Side-chain requirements of a nanobody designed against a bacterial isomerase

The target is an isomerase from Betaproteobacteria, or possibly one domain of it. The site addressed by the binder consists mostly of helical and loop residues, and combines a small nonpolar patch with serines and charged side chains.

The target sequence is: MNPHLARHLDWFASLSPVTLEDIDAVYAESATFRDPFQALHGRAAIKALYARMFQRLQAPRFVIGAVVAQGEQAFVSWDFSFVLLGRAQQIHGGTLLTLAADGRIAAHRDYWDAAEGVYEKLPLIGALLRVIKRRMA

The starting binder is a nanobody of 116 residues: EVQLVESGGGLVQPGRSLTLSCAASGFTVSNSDVGWYRQAPGKQRELVAAITDGGAGYADSVKGRFTISRDNAKNSIYLQMNSLRPEDTALYYCAAHDRSTKETYWGQGTQVTVSS

The predicted pose of the binder on its target:
Amino acid sequence: MNPHLARHLDWFASLSPVTLEDIDAVYAESATFRDPFQALHGRAAIKALYARMFQRLQAPRFVIGAVVAQGEQAFVSWDFSFVLLGRAQQIHGGTLLTLAADGRIAAHRDYWDAAEGVYEKLPLIGALLRVIKRRMA
Amino acid sequence: EVQLVESGGGLVQPGRSLTLSCAASGFTVSNSDVGWYRQAPGKQRELVAAITDGGAGYADSVKGRFTISRDNAKNSIYLQMNSLRPEDTALYYCAAHDRSTKETYWGQGTQVTVSS
């Protein structure tokens, strides 16, 4: 495995507000990020997204699954867990990473099915996701 | 009042060891993610070591030489630094994130200088 990729995956697996401050070693300054809700440009925006995640969610945590790498790209599967309304929640997903020449992440694209992973668990969550998508679109 | 207070820094010769301590008050380190950062003159601040739910992690430059630990009874965080090198010279900060309050706290830093 590319040593840069291995370090980035360790960082994601240990992500917390304490380790978030090391984001400059993980993402390129101009890195792009995309998930089902938003597209962000720049490392500062990505840092703010992760900071909001820790403010809004109880006990958020990534567990890294399979890793498939080819050239400067890698696809990583993961489980994301958190607590919502006193109940444990889990979302299954994957991320396509593209590494820059210096080994930092240049592009990050999440693939997860909000309707299948979250919506099926609670009908209220599905309605909330539609509202969020409209406000973010 | 919440505080993180580092101590144990100083001037040491290359190849020697030093233990940094970080005493926490106003919150408990047992319910916290904890870490050590360092910043050398003219360089970006870098993560040295952290303890999170995933266990202890280290920067590549310090693996095998540095050990982070937490003493819940003393409400303290430690960094054991062995086989010190001139490039370890930096201001070392401890940090903690209390999961109950969702606050992140930083210490003032303690200077480590490795020089003959």
């Amino acid at each position: 495995m590319n040593p840069h990729l291995a370090r980035h995956l360790d960082w994601f697996a240990s992500l917390s507000p304490v380790t978030l401050e090391d984001i400059d070693a993980v993402y390129a300054e101009s890195a792009t990020f995309r998930d089902p809700f938003q597209a962000l440009h720049g490392r500062a925006a990505i840092k703010a997204l992760y900071a909001r995640m820790f403010q809004r969610l109880q006990a958020p945590r990534f567990v890294i699954g399979a890793v498939v790498a080819q050239g400067e790209q890698a696809f990583v599967s993961w489980d994301f867990s958190f607590v919502l309304l006193g109940r444990a929640q889990q979302i299954h997903g994957g991320t396509l990473l593209t590494l820059a020449a210096d080994g930092r992440i240049a592009a990050h694209r999440d693939y997860w099915d909000a309707a299948e992973g979250v919506y099926e668990k609670l009908p209220l969550i599905g309605a909330l996701l539609r509202v969020i998508k409209r406000r973010m679109a | 009042e919440v505080q993180l207070v580092e101590s144990g820094g100083g001037l040491v010769q290359p190849g020697r060891s030093l233990t940094l301590s970080c005493a926490a008050s106003g919150f408990t380190v047992s319910n916290s993610d904890v870490g050590w950062y360092r910043q050398a003159p003219g360089k970006q601040r870098e993560l040295v070591a952290a303890i999170t739910d995933g266990g202890a992690g280290y920067a590549d430059s310090v693996k095998g030489r540095f050990t982070i630990s937490r003493d819940n009874a003393k409400n303290s965080i430690y960094l054991q630094m062995n086989s010190l090198r001139p490039e370890d010279t930096a201001l070392y900060y401890c940090a903690a994130h209390d999961r109950s309050t969702k606050e992140t706290y930083w210490g003032q830093g303690t200077q480590v200088t490795v020089s003959s």

Residues are numbered sequentially along each chain, without an antibody numbering scheme. All structures and outcomes here come from computation rather than measurement.

In the starting model, the binder's framework supplies much of the interface. Its Tyr37, Leu47 and Trp106 meet the target between Val18 and Asp22, while its Arg45 and Asp60 form salt bridges with target Glu21 and Arg7, respectively. All three complementarity-determining regions (CDRs) add contacts. Each candidate carries one mutation in the incumbent, the best design so far, and is compared with it.

In simulations of the complex, the T52I candidate binds far less favorably than the incumbent. Thr52, in CDR2, rests against target Ser14, whereas the isoleucine variant cannot be placed reliably. Isoleucine is larger and lacks the hydroxyl, and either difference may be unwelcome beside a serine.

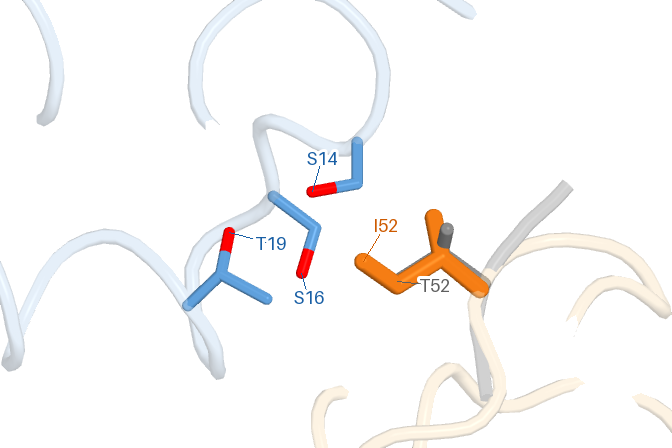
T52I is laid onto the earlier pose, with the old side chain in gray, the new one in orange, and target Ser14, Ser16 and Thr19 in blue. In every panel, a dashed line is a polar contact in that particular model; the discussion ignores those that don't recur across predictions.

Following A96G, the modelled complex shows severely impaired binding. Ala96, in CDR3, only grazes target Val18, yet with glycine no dependable pose emerges. So slight a contact does not explain the loss, although glycine may loosen the base of the loop.

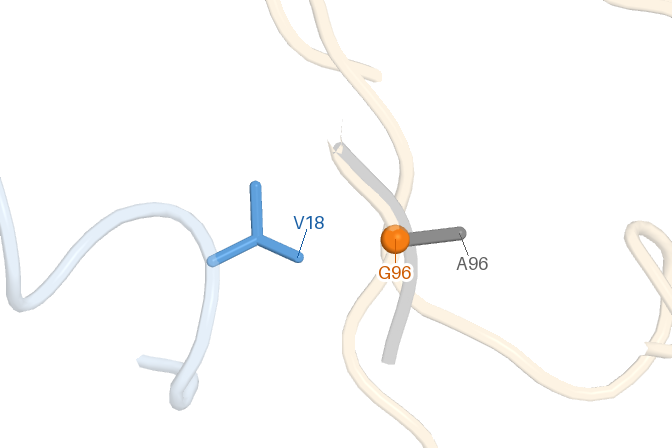
A96G is superimposed on the earlier pose beside target Val18.

With T52V applied, binding is predicted to be greatly reduced. Threonine's contact with target Ser14 gives way to an uncertain placement of the whole binder. Valine has nearly the same shape, with a methyl replacing the hydroxyl, which suggests that polarity matters here even without added bulk.

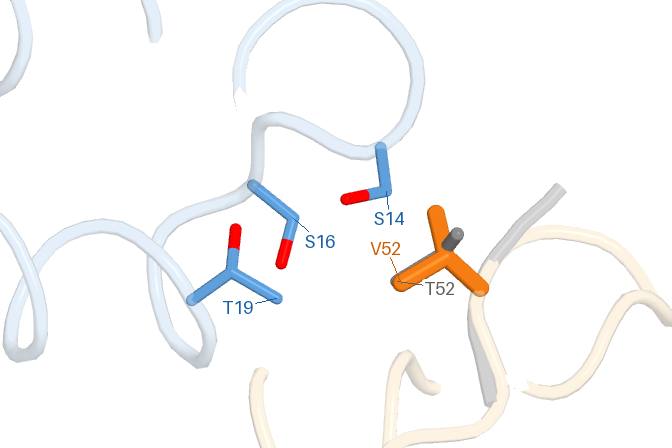
T52V is overlaid on the earlier pose near target Ser14, Ser16 and Thr19.

The D33S candidate is computed to bind much less favorably than the incumbent. Asp33, in CDR1, hydrogen-bonds to target Ser16 and lies against both Ser16 and Val18. The variant has no well-defined pose, perhaps because serine, though polar, lacks the reach and charge of aspartate.

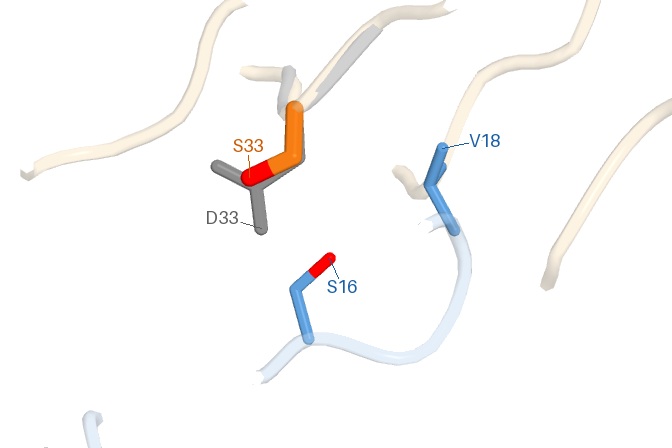
D33S is set on the earlier pose with target Ser16 and Val18.

Following G54I, the complex shows improved predicted binding, and this candidate becomes the incumbent. Gly54, in CDR2, scarcely reaches target Arg61, whereas isoleucine packs against both Ser14 and Arg61. Elsewhere, binder Lys102 gains packing against target Gln55. The new side chain probably fills vacant space, since arginine offers a hydrocarbon stem as well as a charged tip.

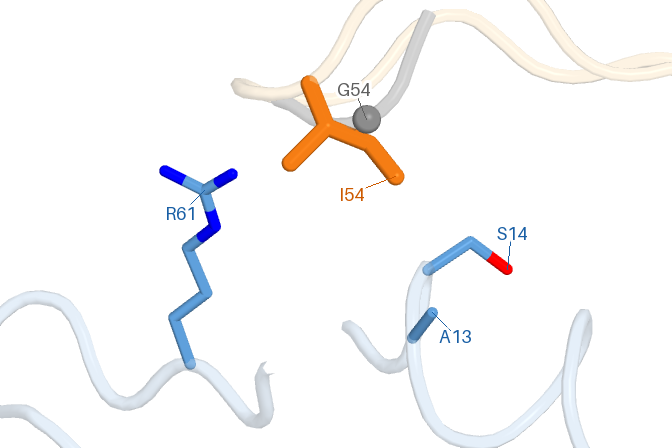
G54I is shown with target Ala13, Ser14 and Arg61.

With H97W applied, binding is expected to be enhanced, and the mutation is carried forward alongside G54I. His97, in CDR3, lies against target Pro17. Tryptophan keeps that contact and extends to target Phe54. Proline and phenylalanine both pair well with aromatic rings, so the broader indole plausibly covers this nonpolar patch more fully.

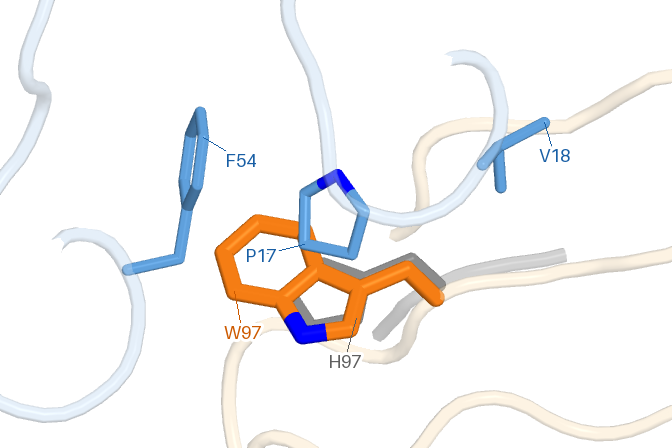
H97W is shown with target Pro17, Val18 and Phe54.

In simulation, the K102F candidate binds far less favorably than the new incumbent. Lys102, in CDR3, packs against target Gln55, donates a hydrogen bond to its backbone, and forms another with it through its own main chain. Phenylalanine leaves the complex poorly determined, possibly because a rigid ring cannot replace a flexible side-chain donor.

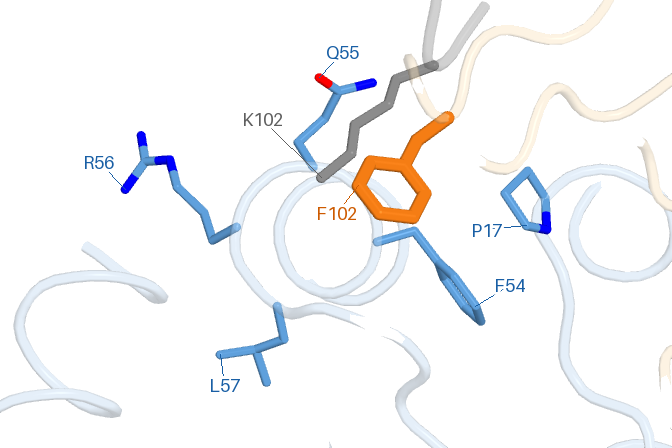
K102F is laid onto the earlier pose among target Pro17, Phe54, Gln55, Arg56 and Leu57.

Following W97I, modelled binding is sharply impaired. Tryptophan spans target Pro17 and Phe54, but isoleucine yields no credible arrangement. Hydrophobicity alone therefore seems insufficient, as a short branched side chain offers no flat face to these rings.

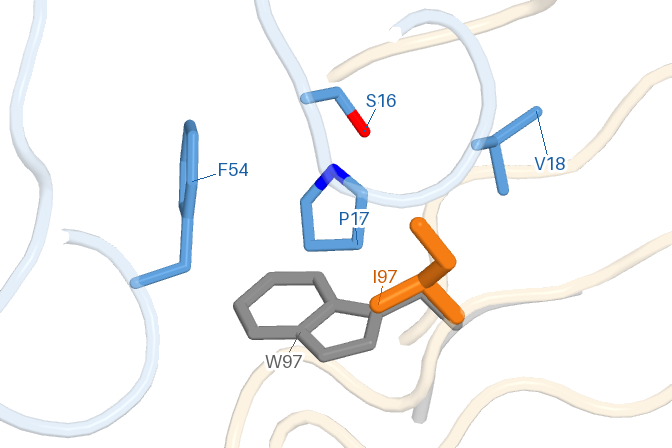
W97I is overlaid on the earlier pose with target Ser16, Pro17, Val18 and Phe54.

With G35L applied, computed binding is greatly reduced. Gly35, in CDR1, makes only marginal contact with target Val18, while leucine meets target Phe75 in a different pose. The original arrangement probably has no room for leucine, so the new contact is best read as a sign of displacement.

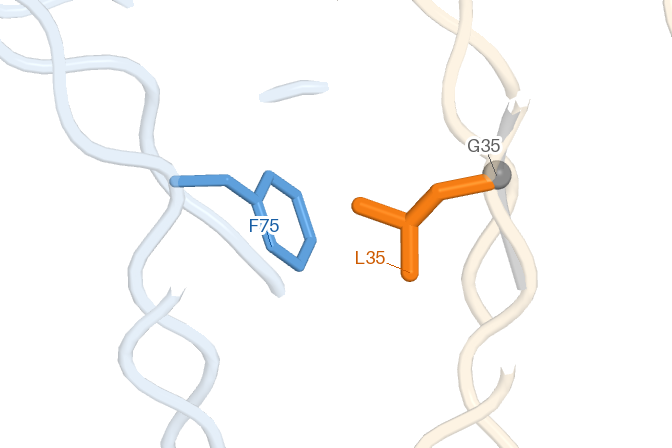
G35L is shown beside target Phe75, with the old binder laid onto the new pose.

The V34L candidate is predicted to bind much less favorably than the incumbent. Val34, also in CDR1, just brushes target Val18, and the leucine variant finds no reliable placement. The contacts offer little explanation, though a change of shape here might disturb the neighbouring binder Asp33.

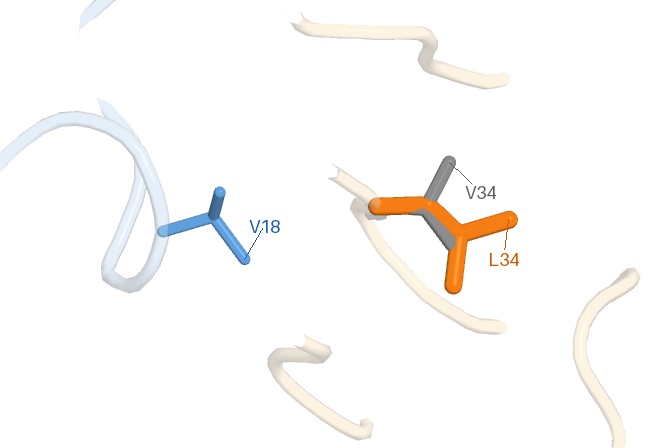
V34L is superimposed on the earlier pose near target Val18.

Following K102H, the simulated complex shows heavily impaired binding. Where lysine engages target Gln55, histidine leaves no trustworthy pose to inspect. Histidine can form hydrogen bonds but, like phenylalanine, fails to substitute, which points to a need for lysine's length, flexibility or positive charge.

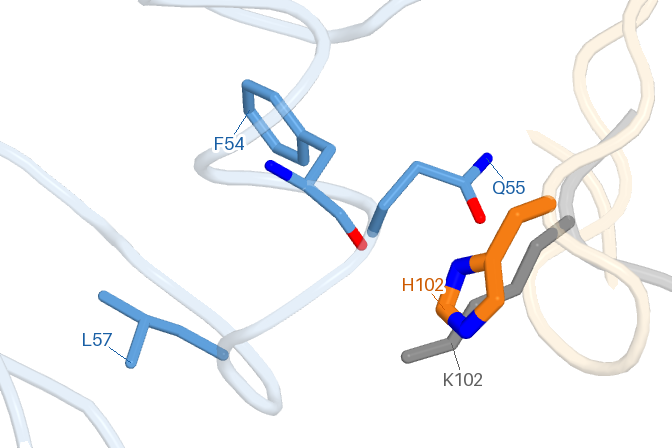
K102H is set on the earlier pose with target Phe54, Gln55 and Leu57.

With D53W applied, binding is expected to fall steeply. In the incumbent, Asp53 of CDR2 forms a salt bridge with target Arg61, while the variant's position on the target is uncertain. Tryptophan can stack on arginine, but here the lost charge or added bulk apparently outweighs any such benefit.

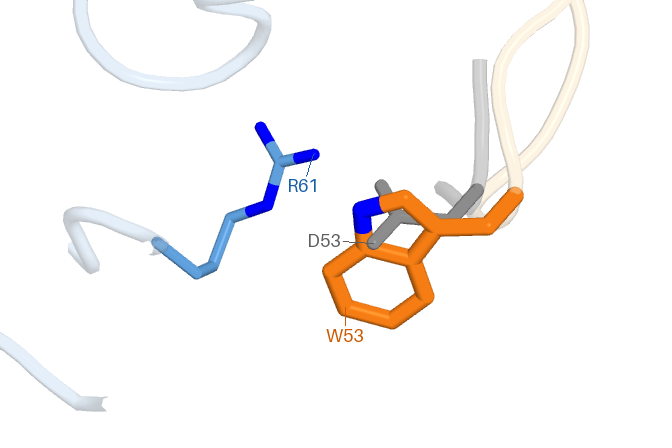
D53W is laid onto the earlier pose beside target Arg61.

In simulations, the W97Y candidate binds about as favorably as the incumbent, which keeps its tryptophan. Tyrosine retains the packing against target Pro17 but loses that against Phe54. The Phe54 contact thus appears dispensable, and the earlier gain over histidine may owe more to a larger aromatic face on the proline.

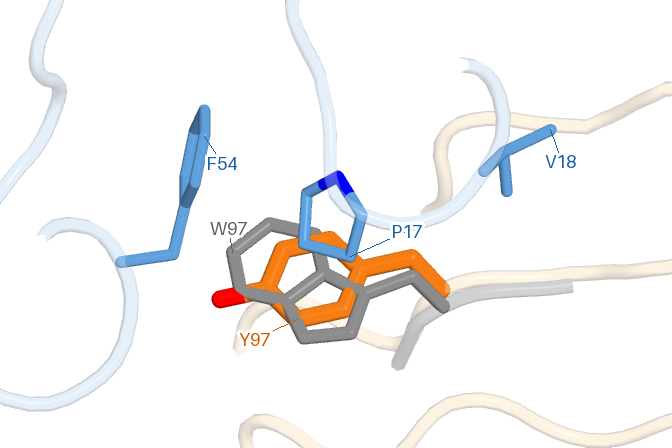
W97Y is shown with target Pro17, Val18 and Phe54.

Following W97M, predicted binding is severely impaired. Methionine replaces the indole that covers target Pro17 and Phe54, and no convincing complex results. It is longer and more pliant than isoleucine, so its failure strengthens the inference that this position needs a ring.

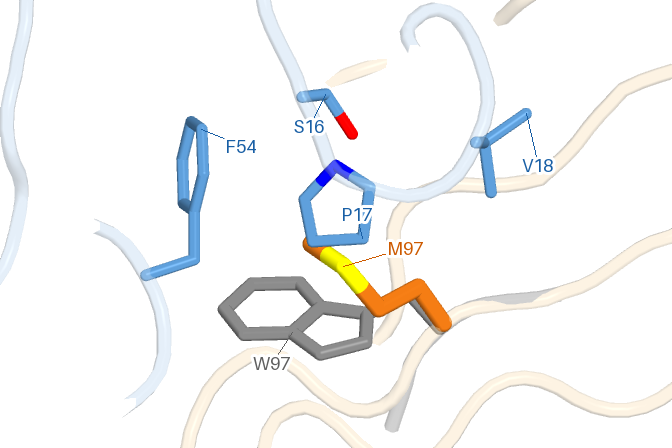
W97M is overlaid on the earlier pose with target Ser16, Pro17, Val18 and Phe54.

With D33I applied, modelled binding is greatly reduced. Isoleucine might seem suited to target Val18, but its side chain cannot make aspartate's hydrogen bond to Ser16, and the pose becomes unreliable. Together with D33S, this suggests a requirement for the carboxylate itself.

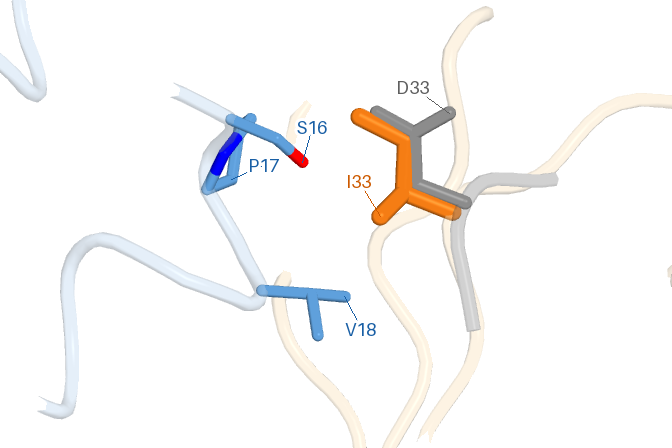
D33I is superimposed on the earlier pose near target Ser16, Pro17 and Val18.

The T52L candidate is computed to bind far less favorably than the incumbent. Thr52 now sits in light contact with target Ser14, Ser16, Thr19 and Arg61, and with leucine the binder cannot be positioned with confidence. All these neighbours are polar, which may explain why isoleucine, valine and leucine fare alike.

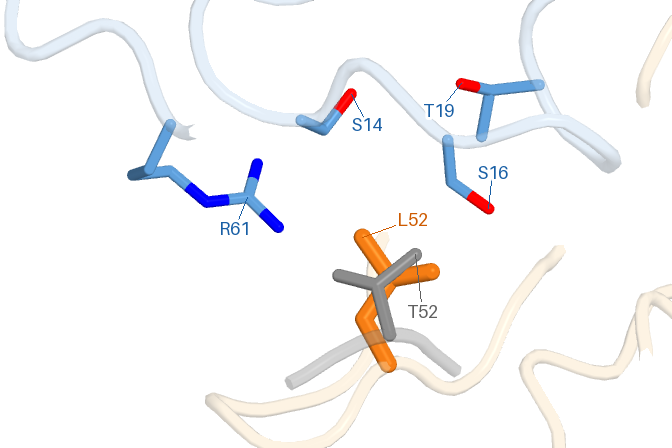
T52L is set on the earlier pose among target Ser14, Ser16, Thr19 and Arg61.

The best design overall carries G54I and H97W. It has a confidently modelled interface and is predicted to bind far better than the starting nanobody.

Its sequence is: EVQLVESGGGLVQPGRSLTLSCAASGFTVSNSDVGWYRQAPGKQRELVAAITDIGAGYADSVKGRFTISRDNAKNSIYLQMNSLRPEDTALYYCAAWDRSTKETYWGQGTQVTVSS

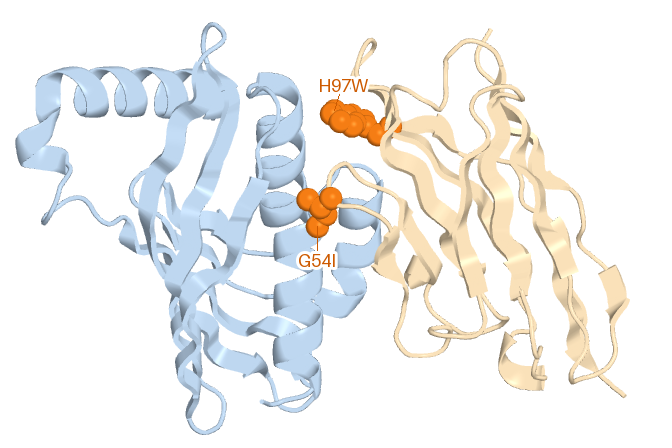
The whole final complex is shown with the target in pale blue, the binder in pale orange, and the side chains introduced by G54I and H97W as orange spheres.

Against this target, the predictions favor a large aromatic residue, tryptophan or tyrosine, at binder position 97 over target Pro17, and isoleucine rather than glycine at position 54 against target Ser14 and Arg61. They also favor keeping the binder's polar residues: Asp33 for target Ser16, Thr52 near Ser14, Asp53 for Arg61, and Lys102 for Gln55. Framework Tyr37, Arg45, Leu47, Asp60 and Trp106 carry the rest of the modelled interface, although no candidate tests them.

The predictions disfavor nonpolar replacements at binder positions 33, 52, 53 and 102, and nonaromatic ones at 97. Even polar substitutes, serine at 33 and histidine at 102, fare poorly. Binder Val34, Gly35 and Ala96 appear best left unchanged, since the mutation tried at each carries a large predicted cost despite minimal contact with the target.